The target is a transport-associated OB type 1 domain-containing protein from Helicobacter, or possibly one domain of it.

Target sequence: MNKIEGNLVALDSLLEISRLKVVAGDKVFFVLLLEQSLKDFMQKPLTLSFKENNILVAKKIQGAQNVFKSSILKIEEDTLFMRLSLECKEAKGGKIHALVPKNEELRELKEVDWCVLESEIMVIF

Starting minibinder sequence: MDEVLVYSEGPARKDKDTGEYYALVRQFIRTPDGTIKARPVELIEGATEEEFREKVREFRRRFGSRVAR

Folding the sequences together gives this model.
């Protein structure tokens, strides 16, 4: 589990689906949640939590929110997967981990784009 | 043109006033150069829970993927 501490700074609803804007250091995250009367949590701290296997990684990612550029700190591999350690000062431990299928292109890169889907982020108030 | 990698589903809701079910969905694709692109968000609606679930199932079948994330 990757974890990032941030603050809820904006809240929008679409047909009772809430979209949260969360600021964590230099990063802005968007999260889609079932609406739960979240206005009482405005400006309050929260924790974003997301699984390692729910992260997209590529040289370039376009057209989505929650896309960030990070240096690859470490690559661990087995027969089928690569586990990337990506620099993220806002994350617990100064890094996030992404578990992806083996991809030869990633081995040659110093930096990558990574993306966590807005619907795959858990929020803990 | 390359193939769909994954899809994203937002939380499903039931509209208290109309009783309709809805969710936001999105596709991510990988192009031949290795770039990942997100397609526009789409709204899926159904008048009944079963109609809604079938539409989501169809979206997953046609546009979603078993490609690892």
């Amino acid at each position: 589990m990757n974890k990032i501490e941030g603050n809820l700074v904006a809240l929008d609803s679409l047909l009772e689906i809430s979209r949260l804007k969360v600021v964590a250091g230099d990063k802005v995250f968007f999260v889609l949640l079932l609406e739960q009367s979240l206005k009482d949590f405005m400006q309050k701290p929260l924790t974003l939590s997301f699984k390692e296997n729910n992260i997209l990684v590529a040289k370039k990612i376009q057209g989505a929110q929650n896309v960030f550029k990070s240096s690859i700190l470490k690559i661990e591999e087995d027969t089928l997967f690569m586990r990337l350690s990506l620099e993220c000062k806002e994350a617990k431990g100064g890094k996030i981990h992404a578990l992806v299928p083996k991809n030869e292109e990633l081995r040659e890169l110093k930096e990558v784009d990574w993306c966590v889907l807005e619907s795959e982020i858990m929020v803990i108030f | 043109m390359d193939e769909v990698l994954v899809y994203s589903e937002g939380p499903a809701r039931k509209d208290k006033d109309t009783g309709e079910y809805y969710a936001l969905v999105r596709q991510f694709i990988r192009t031949p150069d290795g770039t990942i692109k997100a397609r526009p968000v789409e709204l899926i609606e159904g008048a009944t829970e079963e109609e809604f679930r079938e539409k989501v199932r169809e979206f997953r079948r046609r546009f979603g993927s078993r490609v690892a994330r």

Nothing here was measured: all structures and effects on binding are a model's predictions.

Would A12G, F28H and R30I together be considered affinity-maturing changes to the starting binder? No, they are predicted to erode affinity. The binder's Phe28 lies on its third strand, against the target's Leu56, Ala64 and Leu117, while its Ala12 and Arg30 only graze the target. Histidine is more polar than phenylalanine and may suit that greasy patch less well. The variant has no reliable placement, however, so its contacts are unknown. The starting design remains the incumbent, the best so far.

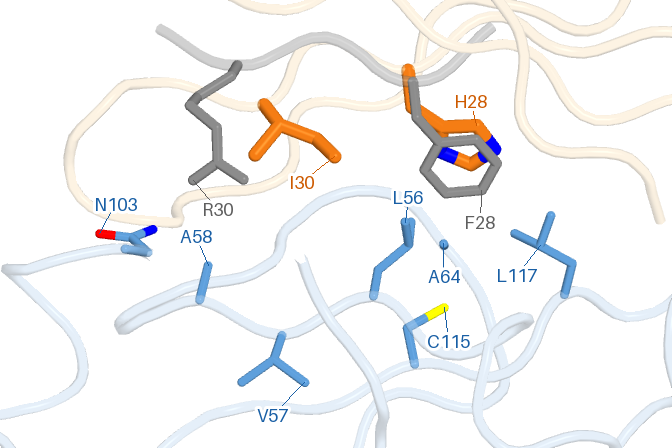
F28H and R30I, overlaid on the incumbent's pose near target Leu56, Ala64 and Leu117, with old side chains gray, new ones orange and target residues blue. These views use one predicted model apiece and draw its polar contacts as dashes; the description keeps to bonds found in a majority of the models.

Would a variant with Y22P, D33S and A38G bind more weakly than the incumbent, or more strongly? More weakly, the model suggests. The binder's Ala38, on its fourth strand, shares a backbone hydrogen bond with the target's Gln62 and rests against Gly63 and Ala64 beside it. Glycine loosens a backbone, and proline at binder position 22 removes a backbone hydrogen-bond donor from the third strand. Either could unsettle the sheet, and no dependable complex emerges.

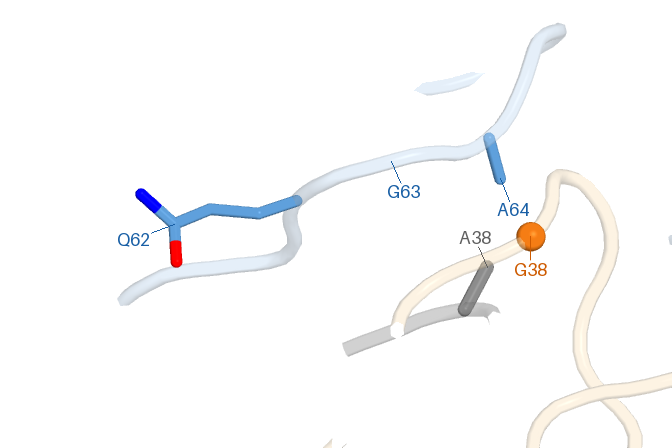
A38G, overlaid on the incumbent's pose beside target Gln62, Gly63 and Ala64.

Is it fair to say that a variant with P11Y, R13Y, G34F and A38R outperforms the incumbent? No, it is predicted to underperform. In the incumbent, binder Pro11 leans on target Leu34, binder Arg13 lies against target Glu16 and Ile17, and binder Gly34 skims target Ala58, Lys60 and Glu105. This step puts bulky residues at all these sites and at Ala38. Crowding is plausible, but the model cannot place the variant with confidence.

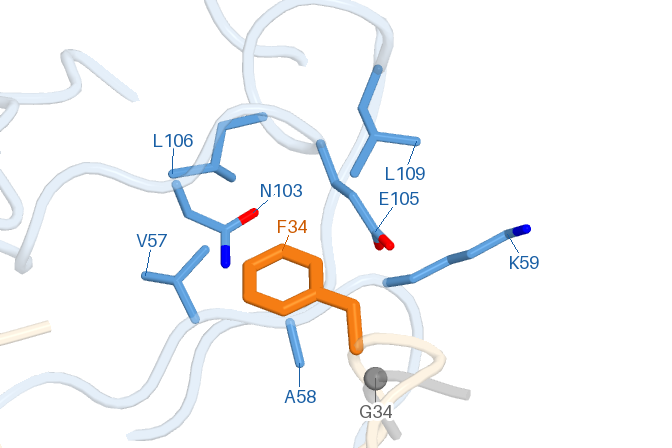
G34F, with target Ala58, Lys59, Asn103 and Glu105.

Are Y22E, R30K and A38S likely to make the binder stickier toward the target? No, it is predicted to be less sticky. The binder's Tyr22 only brushes target Leu15, and its Arg30 brushes target Val57, Ala58 and Asn103. Lysine keeps arginine's charge, and serine is barely larger than alanine. These light contacts do not explain why the binding pose becomes uncertain.

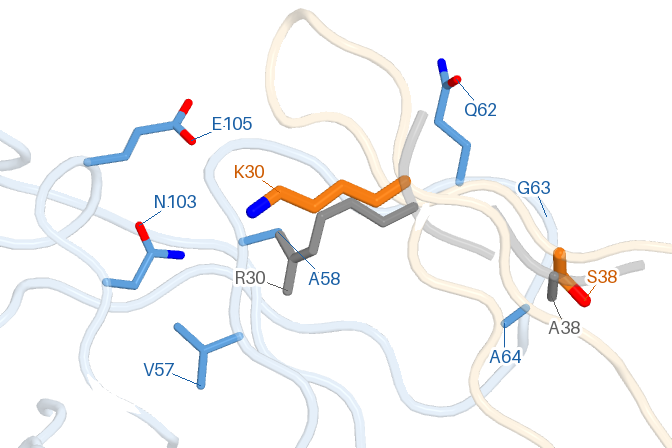
A38S and R30K, with target Val57, Ala58, Gln62, Ala64 and Asn103.

If E9A, A23E, A38D and E45D were the only differences from the incumbent, would binding remain the same? No, predicted binding decreases. The binder's Glu9 reaches target Ser119 through a backbone hydrogen bond, which alanine could in principle keep, and its Ala23 and Glu45 have no lasting contact. Aspartate at binder position 38 is a reasonable suspect, since it favors strands poorly and would bring a charge against target Gly63 and Ala64. No trustworthy pose is available to check this.

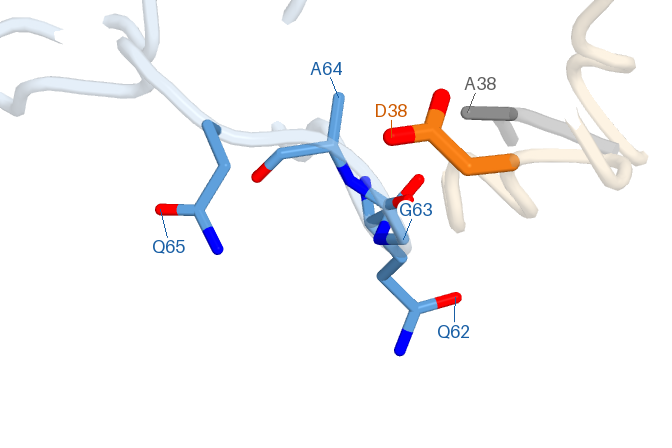
A38D, overlaid on the incumbent's pose beside target Gln62, Gly63, Ala64 and Gln65.

Suppose your supervisor asks: is the version with S8K, P11G, A12Y and F28A a better binder than the incumbent? No, it is a poorer one in the prediction, and it finds no settled position. Alanine removes the ring that binder Phe28 presses against target Leu56, Ala64 and Leu117. Glycine likewise removes the ring that binder Pro11 sets on target Leu34. Lost nonpolar contact may be the cause, though the larger residues at binder positions 8 and 12 could also contribute.

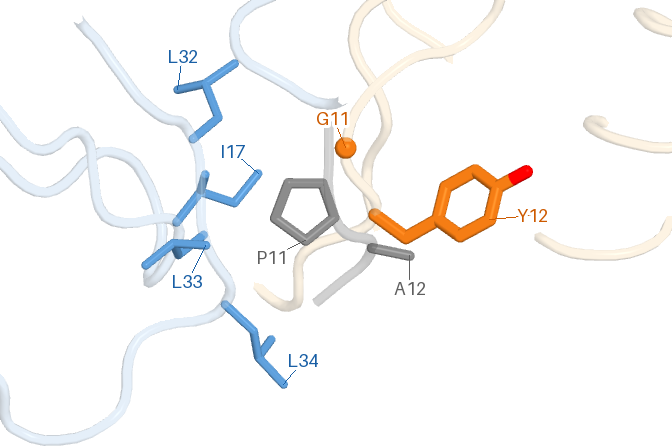
A12Y and P11G, overlaid on the incumbent's pose near target Ile17, Leu32, Leu33 and Leu34.

Would A12L, L24F and A38L count as affinity-maturing changes? No, computed affinity falls. Each adds nonpolar bulk, at binder Ala12 near target Leu34, at binder Leu24, which has no steady partner on the target, and at binder Ala38 beside target Gln62. The variant cannot be placed reliably, which suggests that extra hydrophobic surface is not enough on its own.

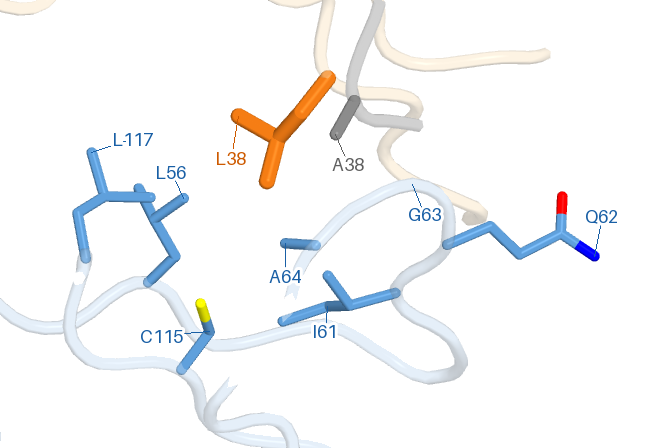
A38L, with target Leu56, Gln62, Gly63, Ala64 and Leu117.

Would a variant with P11W, I36F, E45L and A68M bind more weakly or more strongly? More weakly, by the model's estimate. The binder's Ile36 fits against target Leu56, Ala58 and Ile61, while its backbone pairs with target Lys60 and Gln62. Isoleucine's branched shape favors strands, and a phenyl ring might disturb both the fit and the pairing. Tryptophan at binder position 11 is another large insertion, and the pose is too uncertain to separate their effects.

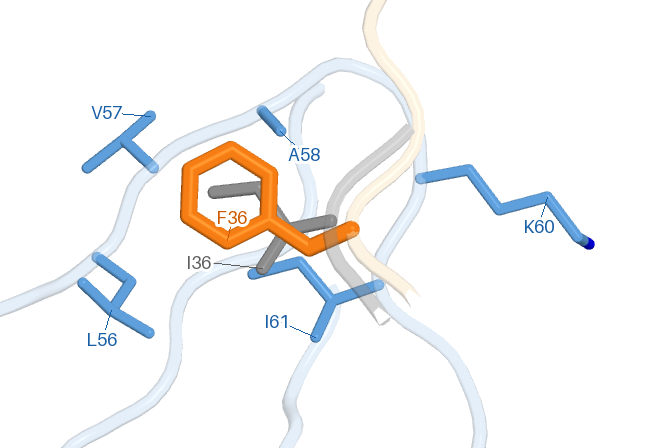
I36F, with target Leu56, Val57, Ala58, Lys60 and Ile61.

Can we say that a variant with E9D, G10F, D15K and I36F outperforms the incumbent? No, it is expected to underperform, again without a clear binding position. Phenylalanine at binder position 36 has now accompanied a decline in two different combinations, which strengthens the suspicion without proving it. This step also puts a ring in place of the binder's loop residue Gly10, which lies close to target Leu32 and Ser119.

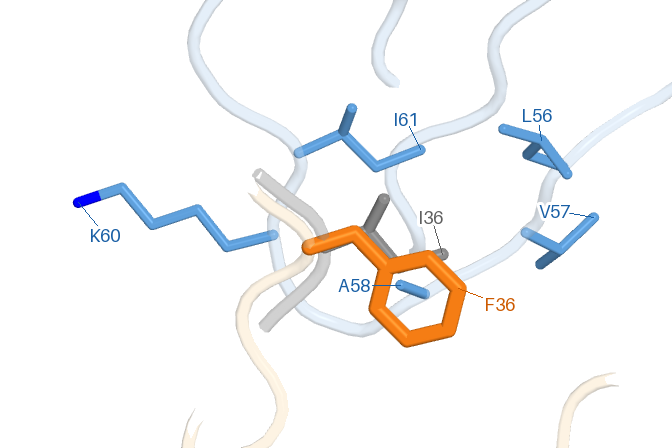
I36F, shown among target Leu56, Ala58, Lys60 and Ile61.

Are F28W, K37R and A38K likely to make the binder stickier? Yes, it is predicted to be far stickier. The binder's Trp28 keeps the contacts with target Leu56, Ala64 and Leu117 and extends to Cys115, so the larger ring may fill this patch better. Binder Arg37 forms a hydrogen bond to target Gln62, which lysine only grazed. Binder Lys38 still rests on target Ala64 but loses the backbone bond to Gln62.

The pose also shifts, bringing binder Ala12 onto target Ile17, binder Tyr21 onto target Leu15 and binder Arg60 onto target Leu34. No single change can take the credit, and all three carry forward in the new incumbent.

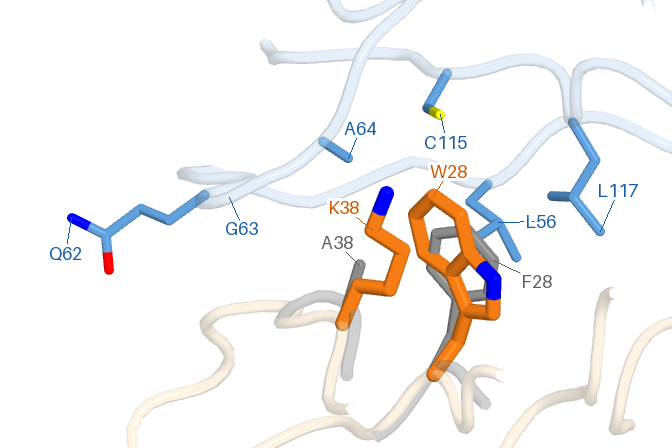
F28W and A38K, with target Leu56, Gln62, Ala64, Cys115 and Leu117.

If L5F, S8Y, R53K and A68Q were the only differences from this incumbent, would binding stay the same? No, the model predicts a large decrease and gives no firm pose. The binder's Arg53, on its helix, lies against target Leu15, and lysine may not reproduce that fit. On the binder's first strand, Leu5 and Ser8 just reach target Leu56 and Leu117, so aromatic rings there could crowd the patch that Trp28 occupies.

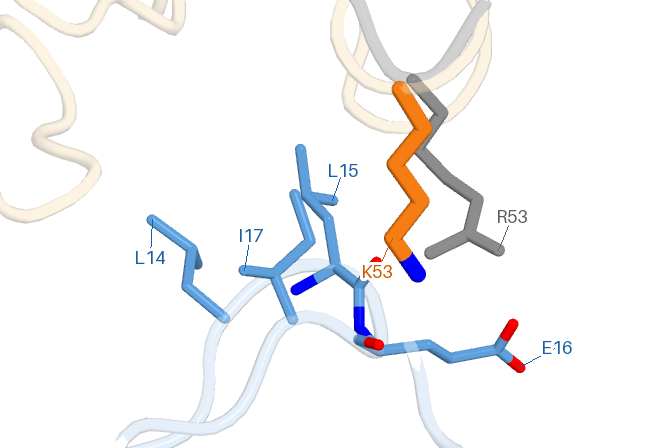
R53K, overlaid on the incumbent's pose near target Leu14, Leu15, Glu16 and Ile17.

Is the version with I36L, R37K and E50D a better binder than the incumbent? No, it is predicted to be much poorer. Binder Leu36 keeps isoleucine's partners and backbone bonds, and binder Trp28 even gains contact with target Ile61. However, binder Lys37 touches target Gln62 without hydrogen bonding to it, and binder Ser65 loses a backbone bond to target Glu120. Binder position 50 stays out of contact. The lost bonds may matter, but these modest differences do not fully explain so large a fall.

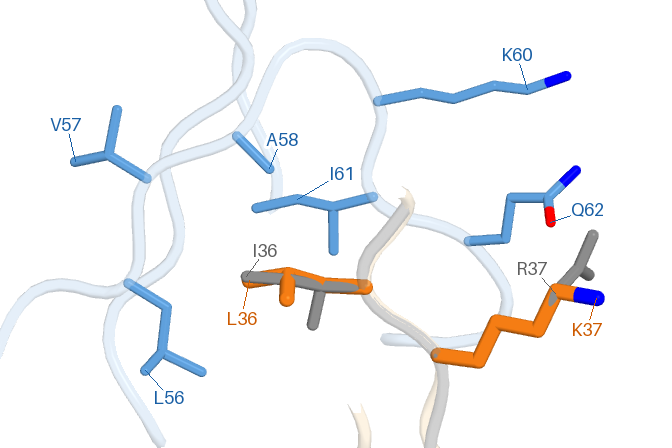
I36L and R37K, with target Leu56, Ala58, Lys60, Ile61 and Gln62.

Would E9F, G10S, P11Q and K38A be considered affinity-maturing changes? Yes, they are predicted to mature affinity. Binder Pro11 merely rested on target Arg19, whereas Gln11 also hydrogen bonds to it and to target Asp12. An amide can both donate and accept hydrogen bonds, which suits these oppositely charged partners. Binder Ala38 regains the backbone bond to target Gln62, and binder Arg69 gains one to target Glu120.

Those gains may outweigh the losses: binder Phe9 only grazes target Leu32, binder Ala12 eases off target Leu14 and Ile17, and binder Thr35 stops packing against target Gln62. The variant becomes the incumbent, with all four changes.

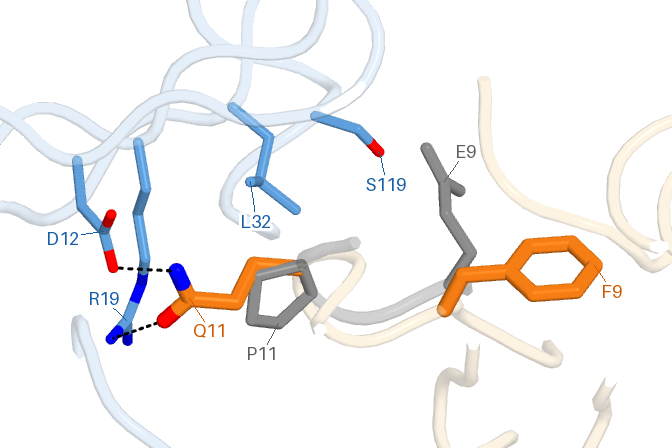
P11Q and E9F, with target Asp12, Arg19, Leu32 and Ser119.

Would a variant with K14V, W28V, G34H and T35E bind more weakly or more strongly? Much more weakly, according to the model, which cannot place it securely. Valine is nonpolar but probably too short to span target Leu56, Ala64, Cys115 and Leu117 as binder Trp28 does. The step also alters binder Gly34 and Thr35, the latter resting on target Lys60, so the start of the pairing strand may suffer too.

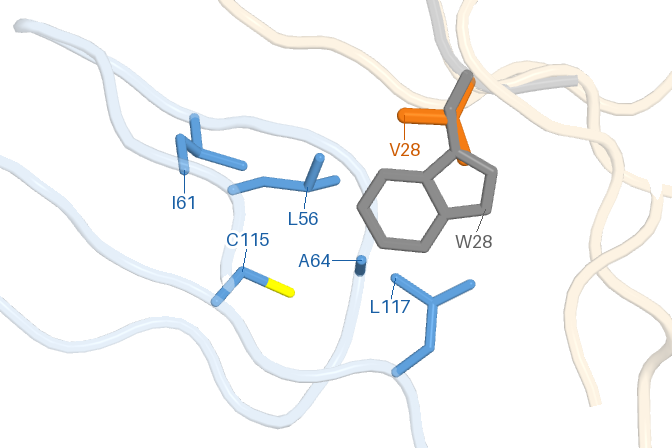
W28V, overlaid on the incumbent's pose near target Leu56, Ile61, Ala64, Cys115 and Leu117.

Is it accurate to say that a variant with A12S, W28F, R30G and G34K outperforms the incumbent? No, it falls far short in the prediction, with no convincing pose. Phenylalanine at binder position 28 did not reach target Cys115 in the starting design, so returning to it may cost contact. Binder Arg30 and Gly34 touch the target only lightly, near Ala58, but exchanging where glycine sits could disturb the strands around their connecting loop.

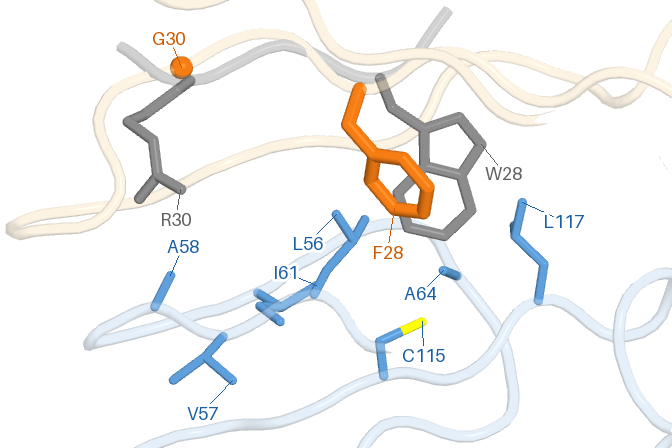
W28F and R30G, with target Leu56, Val57, Ala58, Cys115 and Leu117.

Are Q27R, W28F, R30D and F52L likely to make the binder stickier? No, it is expected to be far less sticky, and its placement is again uncertain. Besides shrinking the ring at binder position 28, this step reverses the charge at position 30 and trims Phe52, which rests on target Leu15 from the binder's helix. Weakening separate contact patches at once could account for the decline.

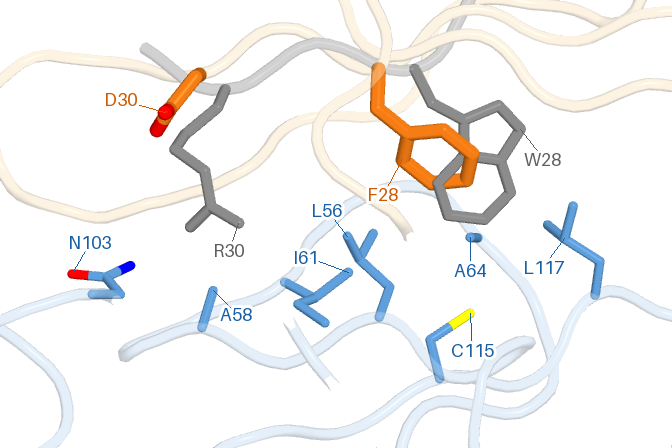
W28F and R30D, with target Leu56, Ala58, Asn103, Cys115 and Leu117.

If A23Q, R37Q, A47L and T48D were the only differences from the incumbent, would binding remain the same? No, predicted binding increases. Binder Gln23 makes a faint new contact with target Ile17, while binder Gln37 gives up arginine's hydrogen bond to target Gln62. Binder loop positions 47 and 48 stay out of steady contact. The contacts do not explain the gain, though they show that the Arg37 bond is dispensable in this combination. All four changes are kept.

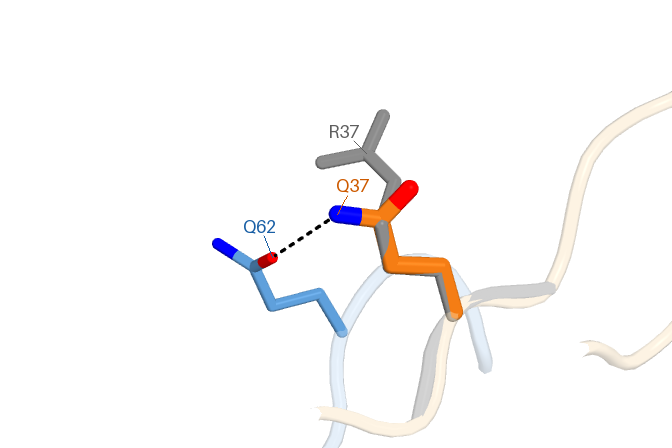
R37Q, beside target Gln62.

That variant is the best design overall, with a confidently modelled interface and predicted binding far better than the start. It carries E9F, G10S, P11Q, A23Q, F28W, K37Q, A47L and T48D.

Final sequence: MDEVLVYSFSQARKDKDTGEYYQLVRQWIRTPDGTIQARPVELIEGLDEEEFREKVREFRRRFGSRVAR

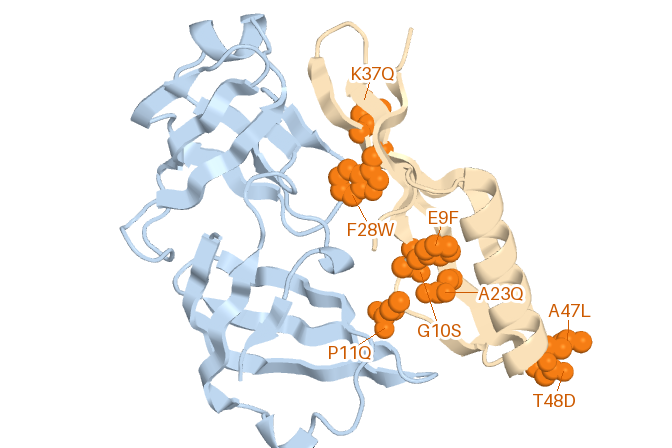
The whole final complex, with the target pale blue, the binder pale orange and side chains that differ from the start as orange spheres.

The predictions favor a large aromatic residue, tryptophan, at binder position 28, covering target Leu56, Ala64, Cys115 and Leu117, with binder Val6 also on Leu117. Alongside, they favor a strand whose backbone pairs with target Lys60 and Gln62, carrying Thr35, a branched nonpolar Ile36 and a small Ala38, although lysine at 38 also appeared in an improved design. Elsewhere they favor a polar Gln11 bridging target Asp12 and Arg19, aromatic Tyr21 and Phe52 with Glu49 and Arg53 around target Leu15, and the binder's terminal Arg69 against target Glu120.

The predictions argue against shrinking binder Trp28, replacing Ile36 with phenylalanine or leucine, putting aromatic bulk at position 11, and altering Arg30 or Gly34. Every change came in a group, so these preferences are inferences about each position rather than isolated effects.